# A nanobody against a FeoA family protein, one change at a time

The target is a FeoA family protein from Fusobacterium.

Target sequence: MYPLYFCKKNKKLIIKEVKGSKNNIEKCVSRGFIPGTEISIQREEGENLVVFLNSSYFILSKELAFFIFVEEVKES

Starting nanobody, numbered sequentially along the chain: QVQLQESGGGLVQPGGSLRLSCAASGRTFSRYIMGWFRQAPGKGREFVASISGSGSITDYTDSVKGRFTISRDNAKNTMYLQMNNLKPEDTATYYCAREPLRTSYDADDDDGHWGQGTQVTVSS

The predicted pose of the binder on its target:
């Protein structure tokens, strides 16, 4: 389980845990960043990541991404 | 030339301390989130600690909280891991890592960098 932040772009990842303050967790949940959801990083722009999740693109601050933990989805 | 180079590993008795260093090349060290990971024989690589570019935000895996401290000196392009009260279960190869470059306009995107690793052995 790795912070999202250290993952390669365009990899299929699954959110396992969101750490941090109650406020940050609520921000993540309201945008669909919850355990069990697939996510991939498309690129970064300044201090933000552009991520693909729930068939849509979202802007995710690096500050929030710091506490989102994922695993790579390995397909054989 | 290696872009990330770990040092400071060694053999230490339980309860002892070590300080790992990660020297980075490049002019923009202070922009990158950096981290420490470790890998014990026969196990996967696991997250140990991370630190934001300015050093203002840090995080640790639960098993090292209160014993390990991550820090950085951006003037020296160096990150540190102070490991206190070491335990046999801390035995692993420790790697420093830099976050990937994922810019939308940069054709030279990279997938991040990992150091070569430094061995830490905690054994009586």
């Amino acid at each position: 389980m790795y912070p999202l932040y250290f993952c390669k772009k365009n990899k299929k990842l699954i959110i396992k845990e969101v750490k941090g303050s109650k406020n940050n967790i609520e921000k993540c949940v309201s945008r669909g960043f919850i355990p069990g959801t697939e996510i991939s990083i498309q690129r970064e722009e300044g201090e933000n990541l552009v991520v693909f999740l729930n068939s849509s693109y979202f802007i995710l601050s690096k500050e929030l991404a710091f506490f989102i933990f994922v695993e790579e989805v390995k397909e054989s | 030339q290696v872009q990330l180079q770990e040092s400071g590993g060694g053999l230490v008795q339980p309860g002892g301390s070590l300080r790992l260093s990660c020297a980075a090349s490049g002019r923009t060290f202070s922009r990158y989130i950096m981290g420490w990971f470790r890998q014990a024989p026969g196990k996967g690589r696991e997250f140990v600690a991370s630190i934001s570019g300015s050093g203002s935000i840090t995080d640790y895996t639960d098993s090292v909280k209160g014993r390990f401290t991550i820090s950085r000196d951006n003037a020296k392009n160096t990150m540190y891991l102070q490991m206190n009260n070491l335990k046999p279960e801390d035995t692993a190869t420790y790697y420093c890592a830099r976050e990937p470059l994922r810019t939308s306009y940069d054709a030279d995107d990279d997938d991040g960098h990992w150091g070569q690793g430094t061995q830490v052995t905690v054994s009586s």

Everything below, structures and outcomes alike, is computed rather than measured: binding is predicted from how a model judges the interface.

## 1. Four changes in CDR3

As for alanine 97 to arginine, arginine 98 to lysine, arginine 102 to proline and serine 104 to glycine, the binder is predicted to end up binding far worse, so the starting design stays the running best. There, the binder's Arg102 pairs with target Glu44 and hydrogen-bonds to the backbone of target Tyr5 and Cys7. Ala97 and Arg98 only graze target Phe6, and Ser104 has no lasting contact. Proline cannot supply arginine's charge, which may contribute, but the mutant's pose is unreliable and the four changes cannot be separated.

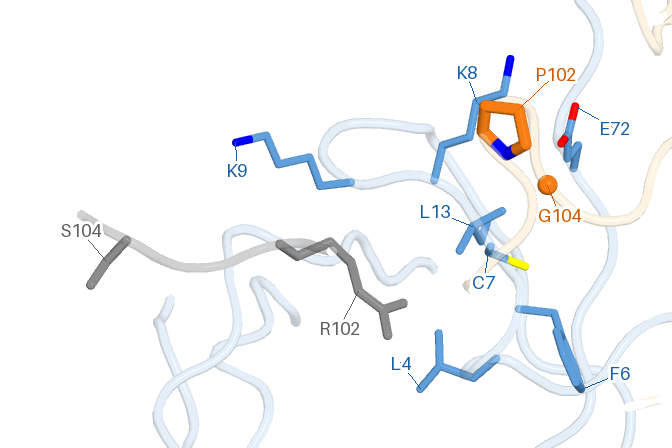
Arginine 102 to proline and serine 104 to glycine, laid onto the earlier pose, with the old side chains gray, the new ones orange and target residues including Cys7, Lys8 and Lys9 blue. Here and below, any dashes link polar atoms that lie close in one sampled model; some don't hold up in repeat predictions, and the text doesn't count them.

## 2. Four changes in CDR1 and CDR3

The binder with isoleucine 33 to methionine, arginine 98 to isoleucine, proline 100 to leucine and serine 104 to histidine should bind the target far less avidly than the running best, which is kept. In that design, Ile33 in CDR1 nestles against target Tyr5, Phe6 and Phe66, while Pro100 in CDR3 covers target Phe6 and Lys8. The model settles on no trustworthy placement for the mutant, so the contacts neither explain the drop nor single out a change.

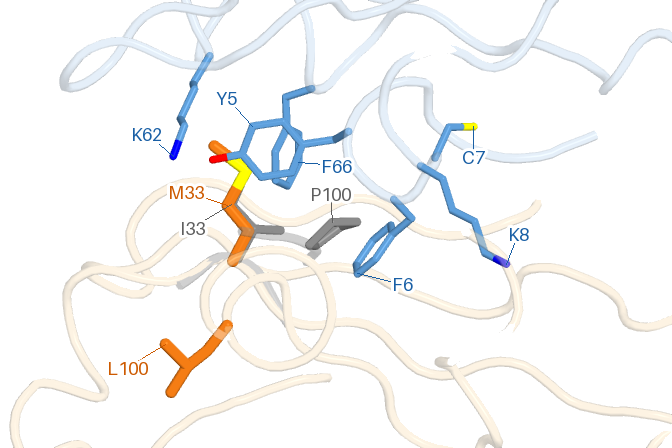
Isoleucine 33 to methionine and proline 100 to leucine, laid onto the earlier pose near target Tyr5, Phe6 and Phe66.

## 3. Arginine 102 to tyrosine

Computed for arginine 102 to tyrosine: far weaker binding to the target. The running best keeps its arginine, whose side chain also lies against target Lys9, Ile41 and Leu49. Tyrosine carries no positive charge to pair with target Glu44, and that may cost this mutant. Its pose is too uncertain to show which other contacts survive.

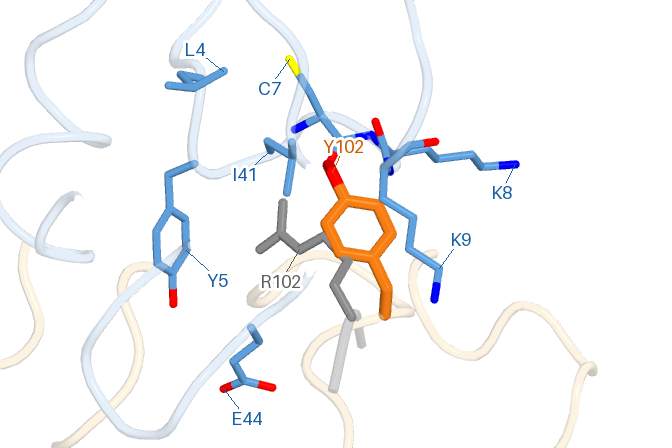
Arginine 102 to tyrosine, with target Tyr5, Cys7, Ile41 and Glu44 among the residues drawn.

## 4. Threonine 58 to aspartate

Threonine 58 to aspartate leaves the binder a weaker binder by prediction, and the change is dropped. Thr58, in CDR2, just reaches target Phe66; Asp58 makes no lasting contact. Elsewhere the backbone of the binder's Ile33 gains a hydrogen bond to target Tyr5, and the binder's His113 comes to rest on target Lys8. These gains do not rescue the mutant, perhaps because a negative charge sits poorly near an aromatic ring.

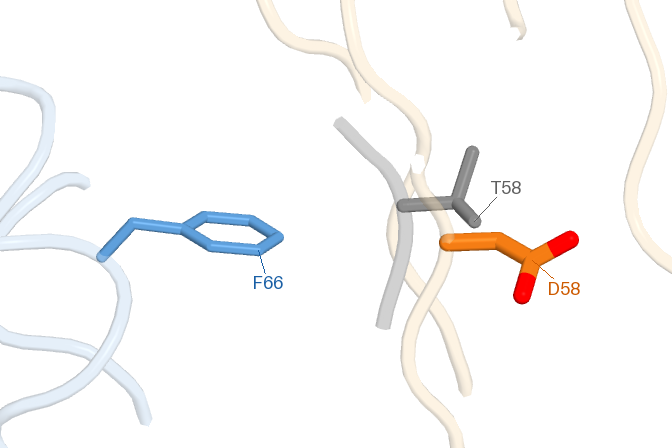
Threonine 58 to aspartate beside target Phe66.

## 5. Four more changes in CDR1 and CDR3

As for isoleucine 33 to valine, leucine 101 to lysine, arginine 102 to tryptophan and serine 104 to tyrosine, the binder is expected to end up binding far worse, and the running best stands. Before the changes, Ile33 and Arg102 hold the contacts already described, while Leu101 and Ser104 have none that last. Tryptophan, like tyrosine, cannot replace arginine's charge, a possible factor. With no dependable pose and four changes at once, the blame cannot be assigned.

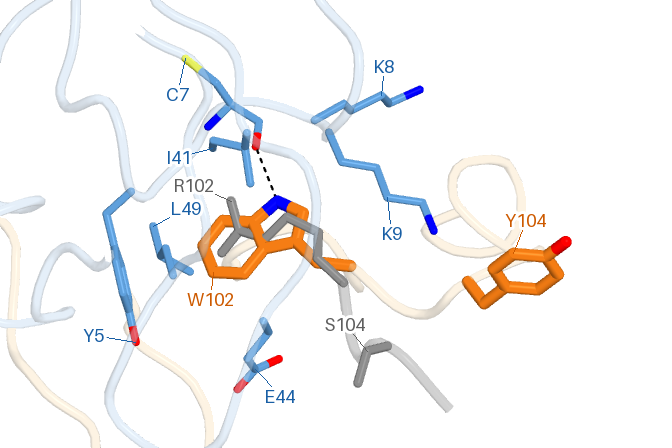
Arginine 102 to tryptophan and serine 104 to tyrosine, with target Tyr5, Lys9, Glu44 and Leu49 among the residues drawn.

## 6. Isoleucine 51 to methionine

The binder with isoleucine 51 to methionine should, by prediction, bind the target about as avidly as the running best, which is retained. This CDR2 residue sits at the edge of target Phe66 before and after the change, and the binder's neighboring Ser52 now touches the same ring. Exchanging one hydrophobic side chain for another probably alters little here.

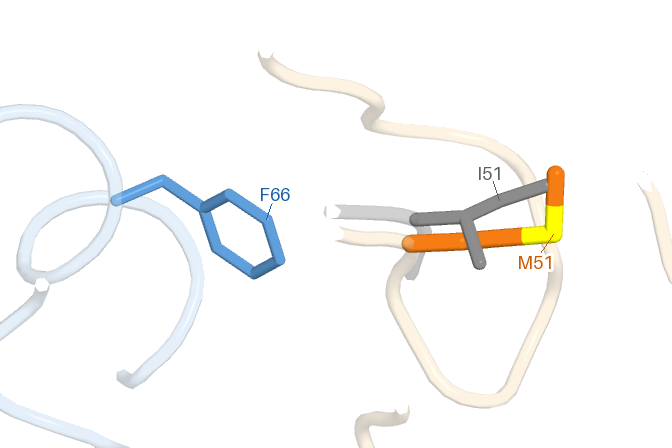
Isoleucine 51 to methionine near target Phe66.

## 7. Serine 104 to proline

Computed for serine 104 to proline: nearly unaltered binding to the target. The running best is not replaced. Ser104, in CDR3, has no steady partner on the target, and Pro104 gains only a fleeting contact with target Glu44. A position with so little contact probably has little to lose.

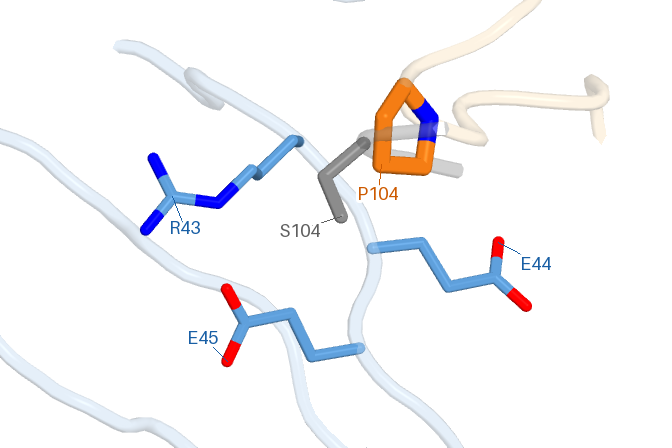
Serine 104 to proline near target Arg43, Glu44 and Glu45.

## 8. Proline 100 to glycine

Proline 100 to glycine leaves the binder about an equally good binder, as modelled, and is not carried forward. Gly100 gives up proline's contacts with target Phe6 and Lys8 but forms a backbone-to-backbone hydrogen bond with target Tyr5. The pose shifts: the binder's Ile33 leaves target Phe6 for target Lys62, and the side chain of Arg102 loses its hydrogen bonds to the backbone of target Tyr5 and Cys7. Gains and losses may roughly cancel.

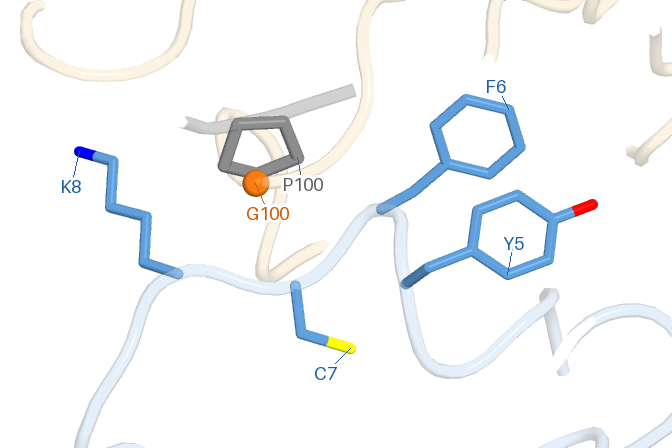
Proline 100 to glycine, with target Tyr5, Phe6, Cys7 and Lys8.

## 9. Serine 50 to aspartate

As for serine 50 to aspartate, the binder is predicted to end up binding far worse, and the running best keeps its serine. Ser50, in CDR2, fits against target Phe6 and Phe66. Aspartate brings a negative charge to these two aromatic rings, a likely mismatch, though the mutant's pose is too doubtful to confirm it.

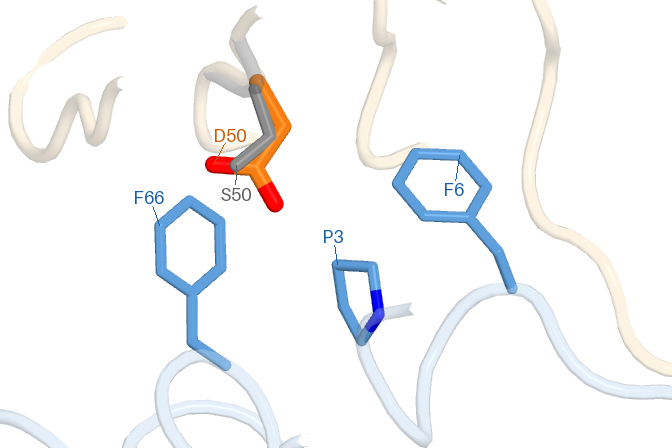
Serine 50 to aspartate, laid onto the earlier pose beside target Pro3, Phe6 and Phe66.

## 10. Glutamate 99 to isoleucine

The binder with glutamate 99 to isoleucine should, by prediction, bind the target far less avidly than the running best, so glutamate stays. Glu99, in CDR3, touches target Tyr5 and pairs with target Lys62, but also lies near the like-charged target Glu44. Isoleucine cannot pair with Lys62, which may matter in this design; no reliable pose shows what it does instead.

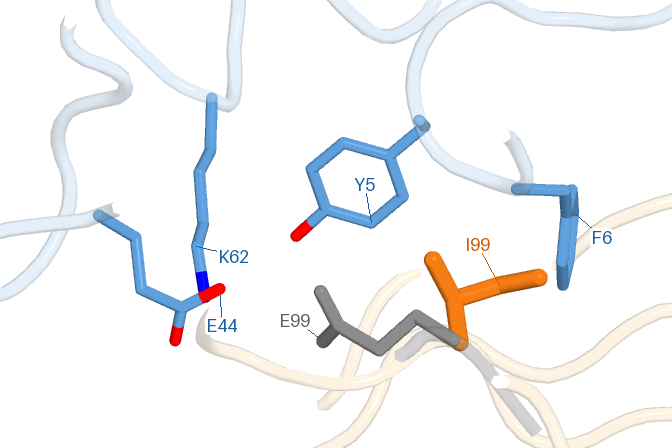
Glutamate 99 to isoleucine, laid onto the earlier pose near target Tyr5, Glu44 and Lys62.

## 11. Serine 50 to leucine

Computed for serine 50 to leucine: far weaker binding to the target. The change is set aside. Leucine is hydrophobic, as target Phe6 and Phe66 are, yet it fares no better than a large loss. Its extra bulk is a plausible reason, but again the model offers no pose to rely on.

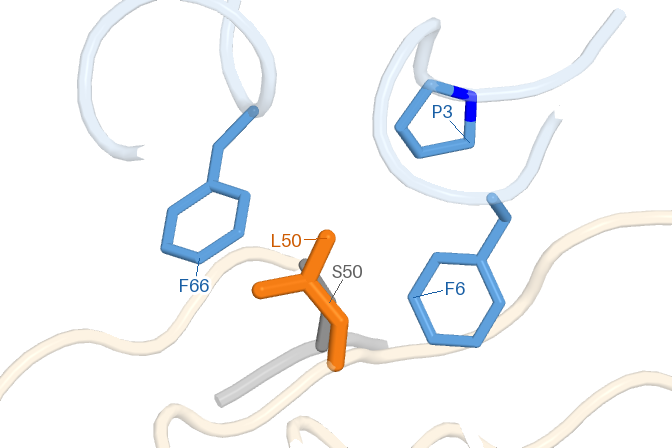
Serine 50 to leucine beside target Pro3, Phe6 and Phe66.

## 12. Four changes across the three CDRs

Tyrosine 32 to arginine, isoleucine 57 to leucine, proline 100 to tyrosine and arginine 102 to tyrosine together leave the binder a stronger binder, as predicted, and all four are carried forward in a new running best.

Arg32, in CDR1, pairs with target Glu44, where Tyr32 had no steady contact, though it also nears the like-charged target Lys62. Leu57 keeps isoleucine's contacts with target Glu63, Phe66 and Phe67. Tyr100 still covers target Phe6 and Lys8, adds Cys7, and gains a backbone-to-backbone hydrogen bond with target Tyr5. Tyr102 gives up arginine's charge pairing but keeps its hydrogen bonds and reaches target Tyr5 and Arg43 as well. The binder's Glu99 loses its pairing with target Lys62.

Arg32 may compensate for the charge lost at 102, but the trial does not isolate any one change.

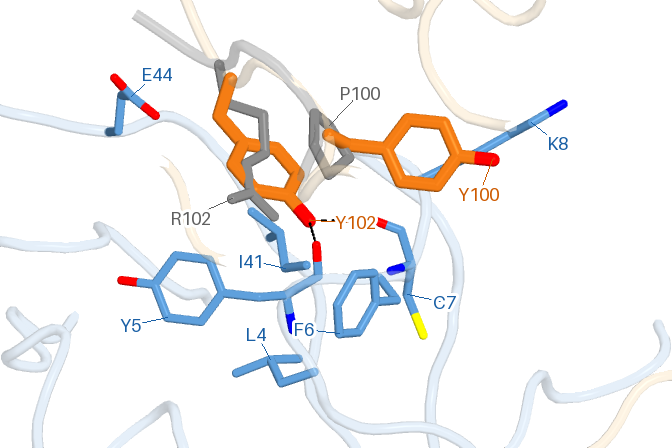
Arginine 102 to tyrosine and proline 100 to tyrosine, with target Tyr5, Phe6, Cys7 and Glu44 among the residues drawn.

## 13. Glutamate 99 to glycine

As for glutamate 99 to glycine, the binder is predicted to end up binding far better, and the change joins the running best. Glu99 no longer pairs with target Lys62 in this design, but still sits near target Glu44; Gly99 merely brushes target Tyr5 and Phe6. Removing that like-charge clash may explain the gain. Around it, the binder's Phe37 reaches target Pro3 and Trp114 reaches target Tyr2, while Arg32 loses its pairing with target Glu44.

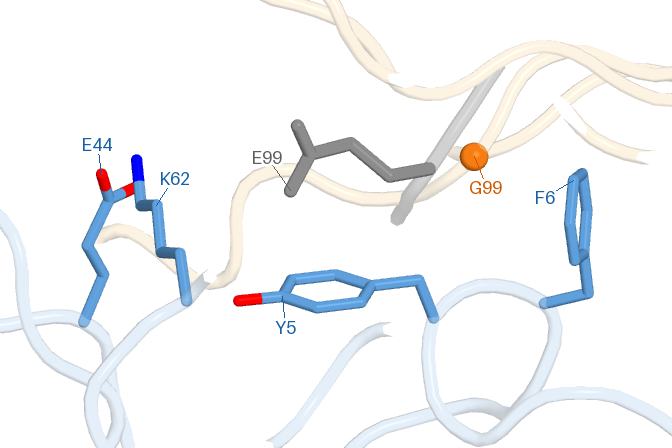
Glutamate 99 to glycine near target Tyr5, Phe6, Glu44 and Lys62.

## 14. Tyrosine 102 to arginine

The binder with tyrosine 102 to arginine should, by prediction, bind the target far less avidly than the running best, which keeps tyrosine. Tyr102 hydrogen-bonds to the backbone of target Leu4, Tyr5 and Cys7 and spreads over target Lys9, Ile41, Arg43 and Leu49. Arg102 retains only the bond to Cys7 and contact with target Glu44, without regaining a salt bridge. Losing the aromatic ring's broad contact is a likely cost.

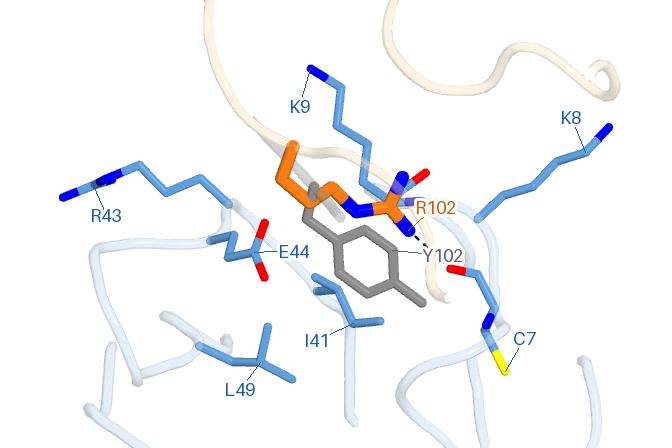
Tyrosine 102 to arginine, with target Cys7, Ile41, Arg43 and Glu44 among the residues drawn.

## 15. Isoleucine 33 to valine

Computed for isoleucine 33 to valine: tighter binding to the target. The change is carried forward in a new running best. Val33 touches the same target residues as isoleucine did, Tyr5, Phe6 and Phe66, so the contacts do not explain the gain.

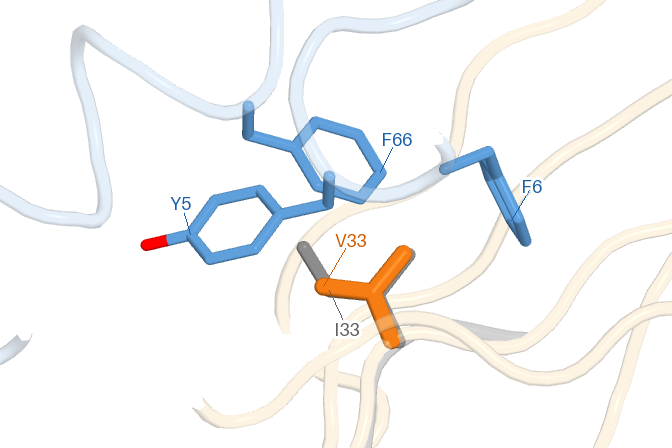
Isoleucine 33 to valine against target Tyr5, Phe6 and Phe66.

## 16. Four changes in CDR1 and CDR2

Arginine 31 to lysine, methionine 34 to leucine, serine 52 to arginine and aspartate 59 to glutamine together leave the binder a far weaker binder, as modelled, and none is kept. Lys31 loses a slight contact with target Glu44, and Leu34 grazes target Phe6 just as methionine did. Arg52 gains a salt bridge with target Glu47. Gln59 still touches target Phe66 and Phe67 but, being uncharged, cannot pair with target Lys19 as Asp59 does; the binder's Asp62 takes up that pairing. The loss at 59 may contribute, though the changes are not separated.

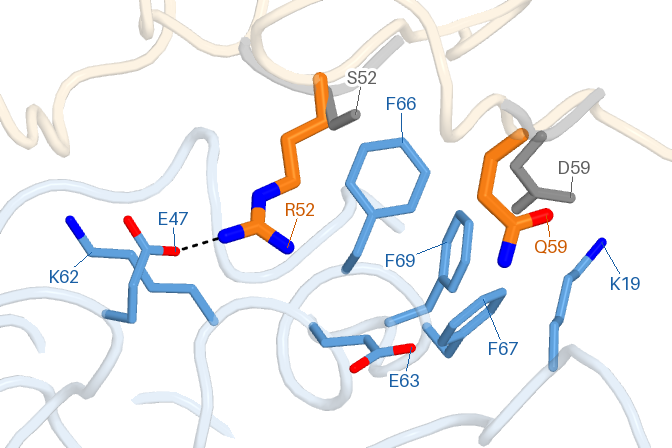
Aspartate 59 to glutamine and serine 52 to arginine, with target Lys19, Glu47, Glu63 and Phe66 among the residues drawn.

## The overall best

The best design is the mutant from trial 15, predicted to bind far better than the start, with a confidently modelled interface. It carries Arg32, Val33, Leu57, Gly99, Tyr100 and Tyr102.

Final nanobody sequence: QVQLQESGGGLVQPGGSLRLSCAASGRTFSRRVMGWFRQAPGKGREFVASISGSGSLTDYTDSVKGRFTISRDNAKNTMYLQMNNLKPEDTATYYCARGYLYTSYDADDDDGHWGQGTQVTVSS

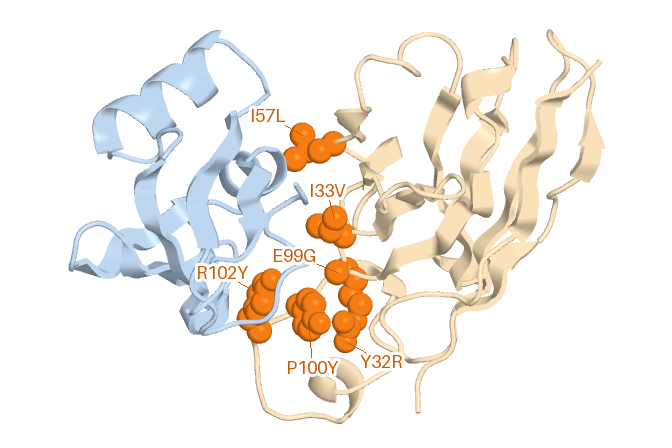
The whole final complex, with the target pale blue, the binder pale orange and the side chains that differ from the start shown as orange spheres.

## What this target wants from a binder

The predictions favor a hydrophobic center facing target Tyr5, Phe6 and Phe66. Position 33 suits a compact aliphatic side chain, with valine ahead of isoleucine in the one trial that isolates it. Position 50 favors small serine; both aspartate and leucine cost heavily. Leucine at 57 and the framework's Phe37 and Phe47 extend this greasy surface.

In CDR3, tyrosine at 102 is favored in the later design, but it fails alone in the starting one, so its value depends on its surroundings. Tyrosine at 100 arrives only in a group, so its own share is unknown, as is that of Arg32. Glycine at 99 is favored once the pairing with target Lys62 is gone; avoid leaving a negative charge there beside target Glu44.

In CDR2, an acidic residue at 59 suits target Lys19, though its replacement is tried only alongside other changes. A negative charge at 58 is best avoided. Positions 51 and 104 seem more forgiving, at least toward methionine and proline respectively.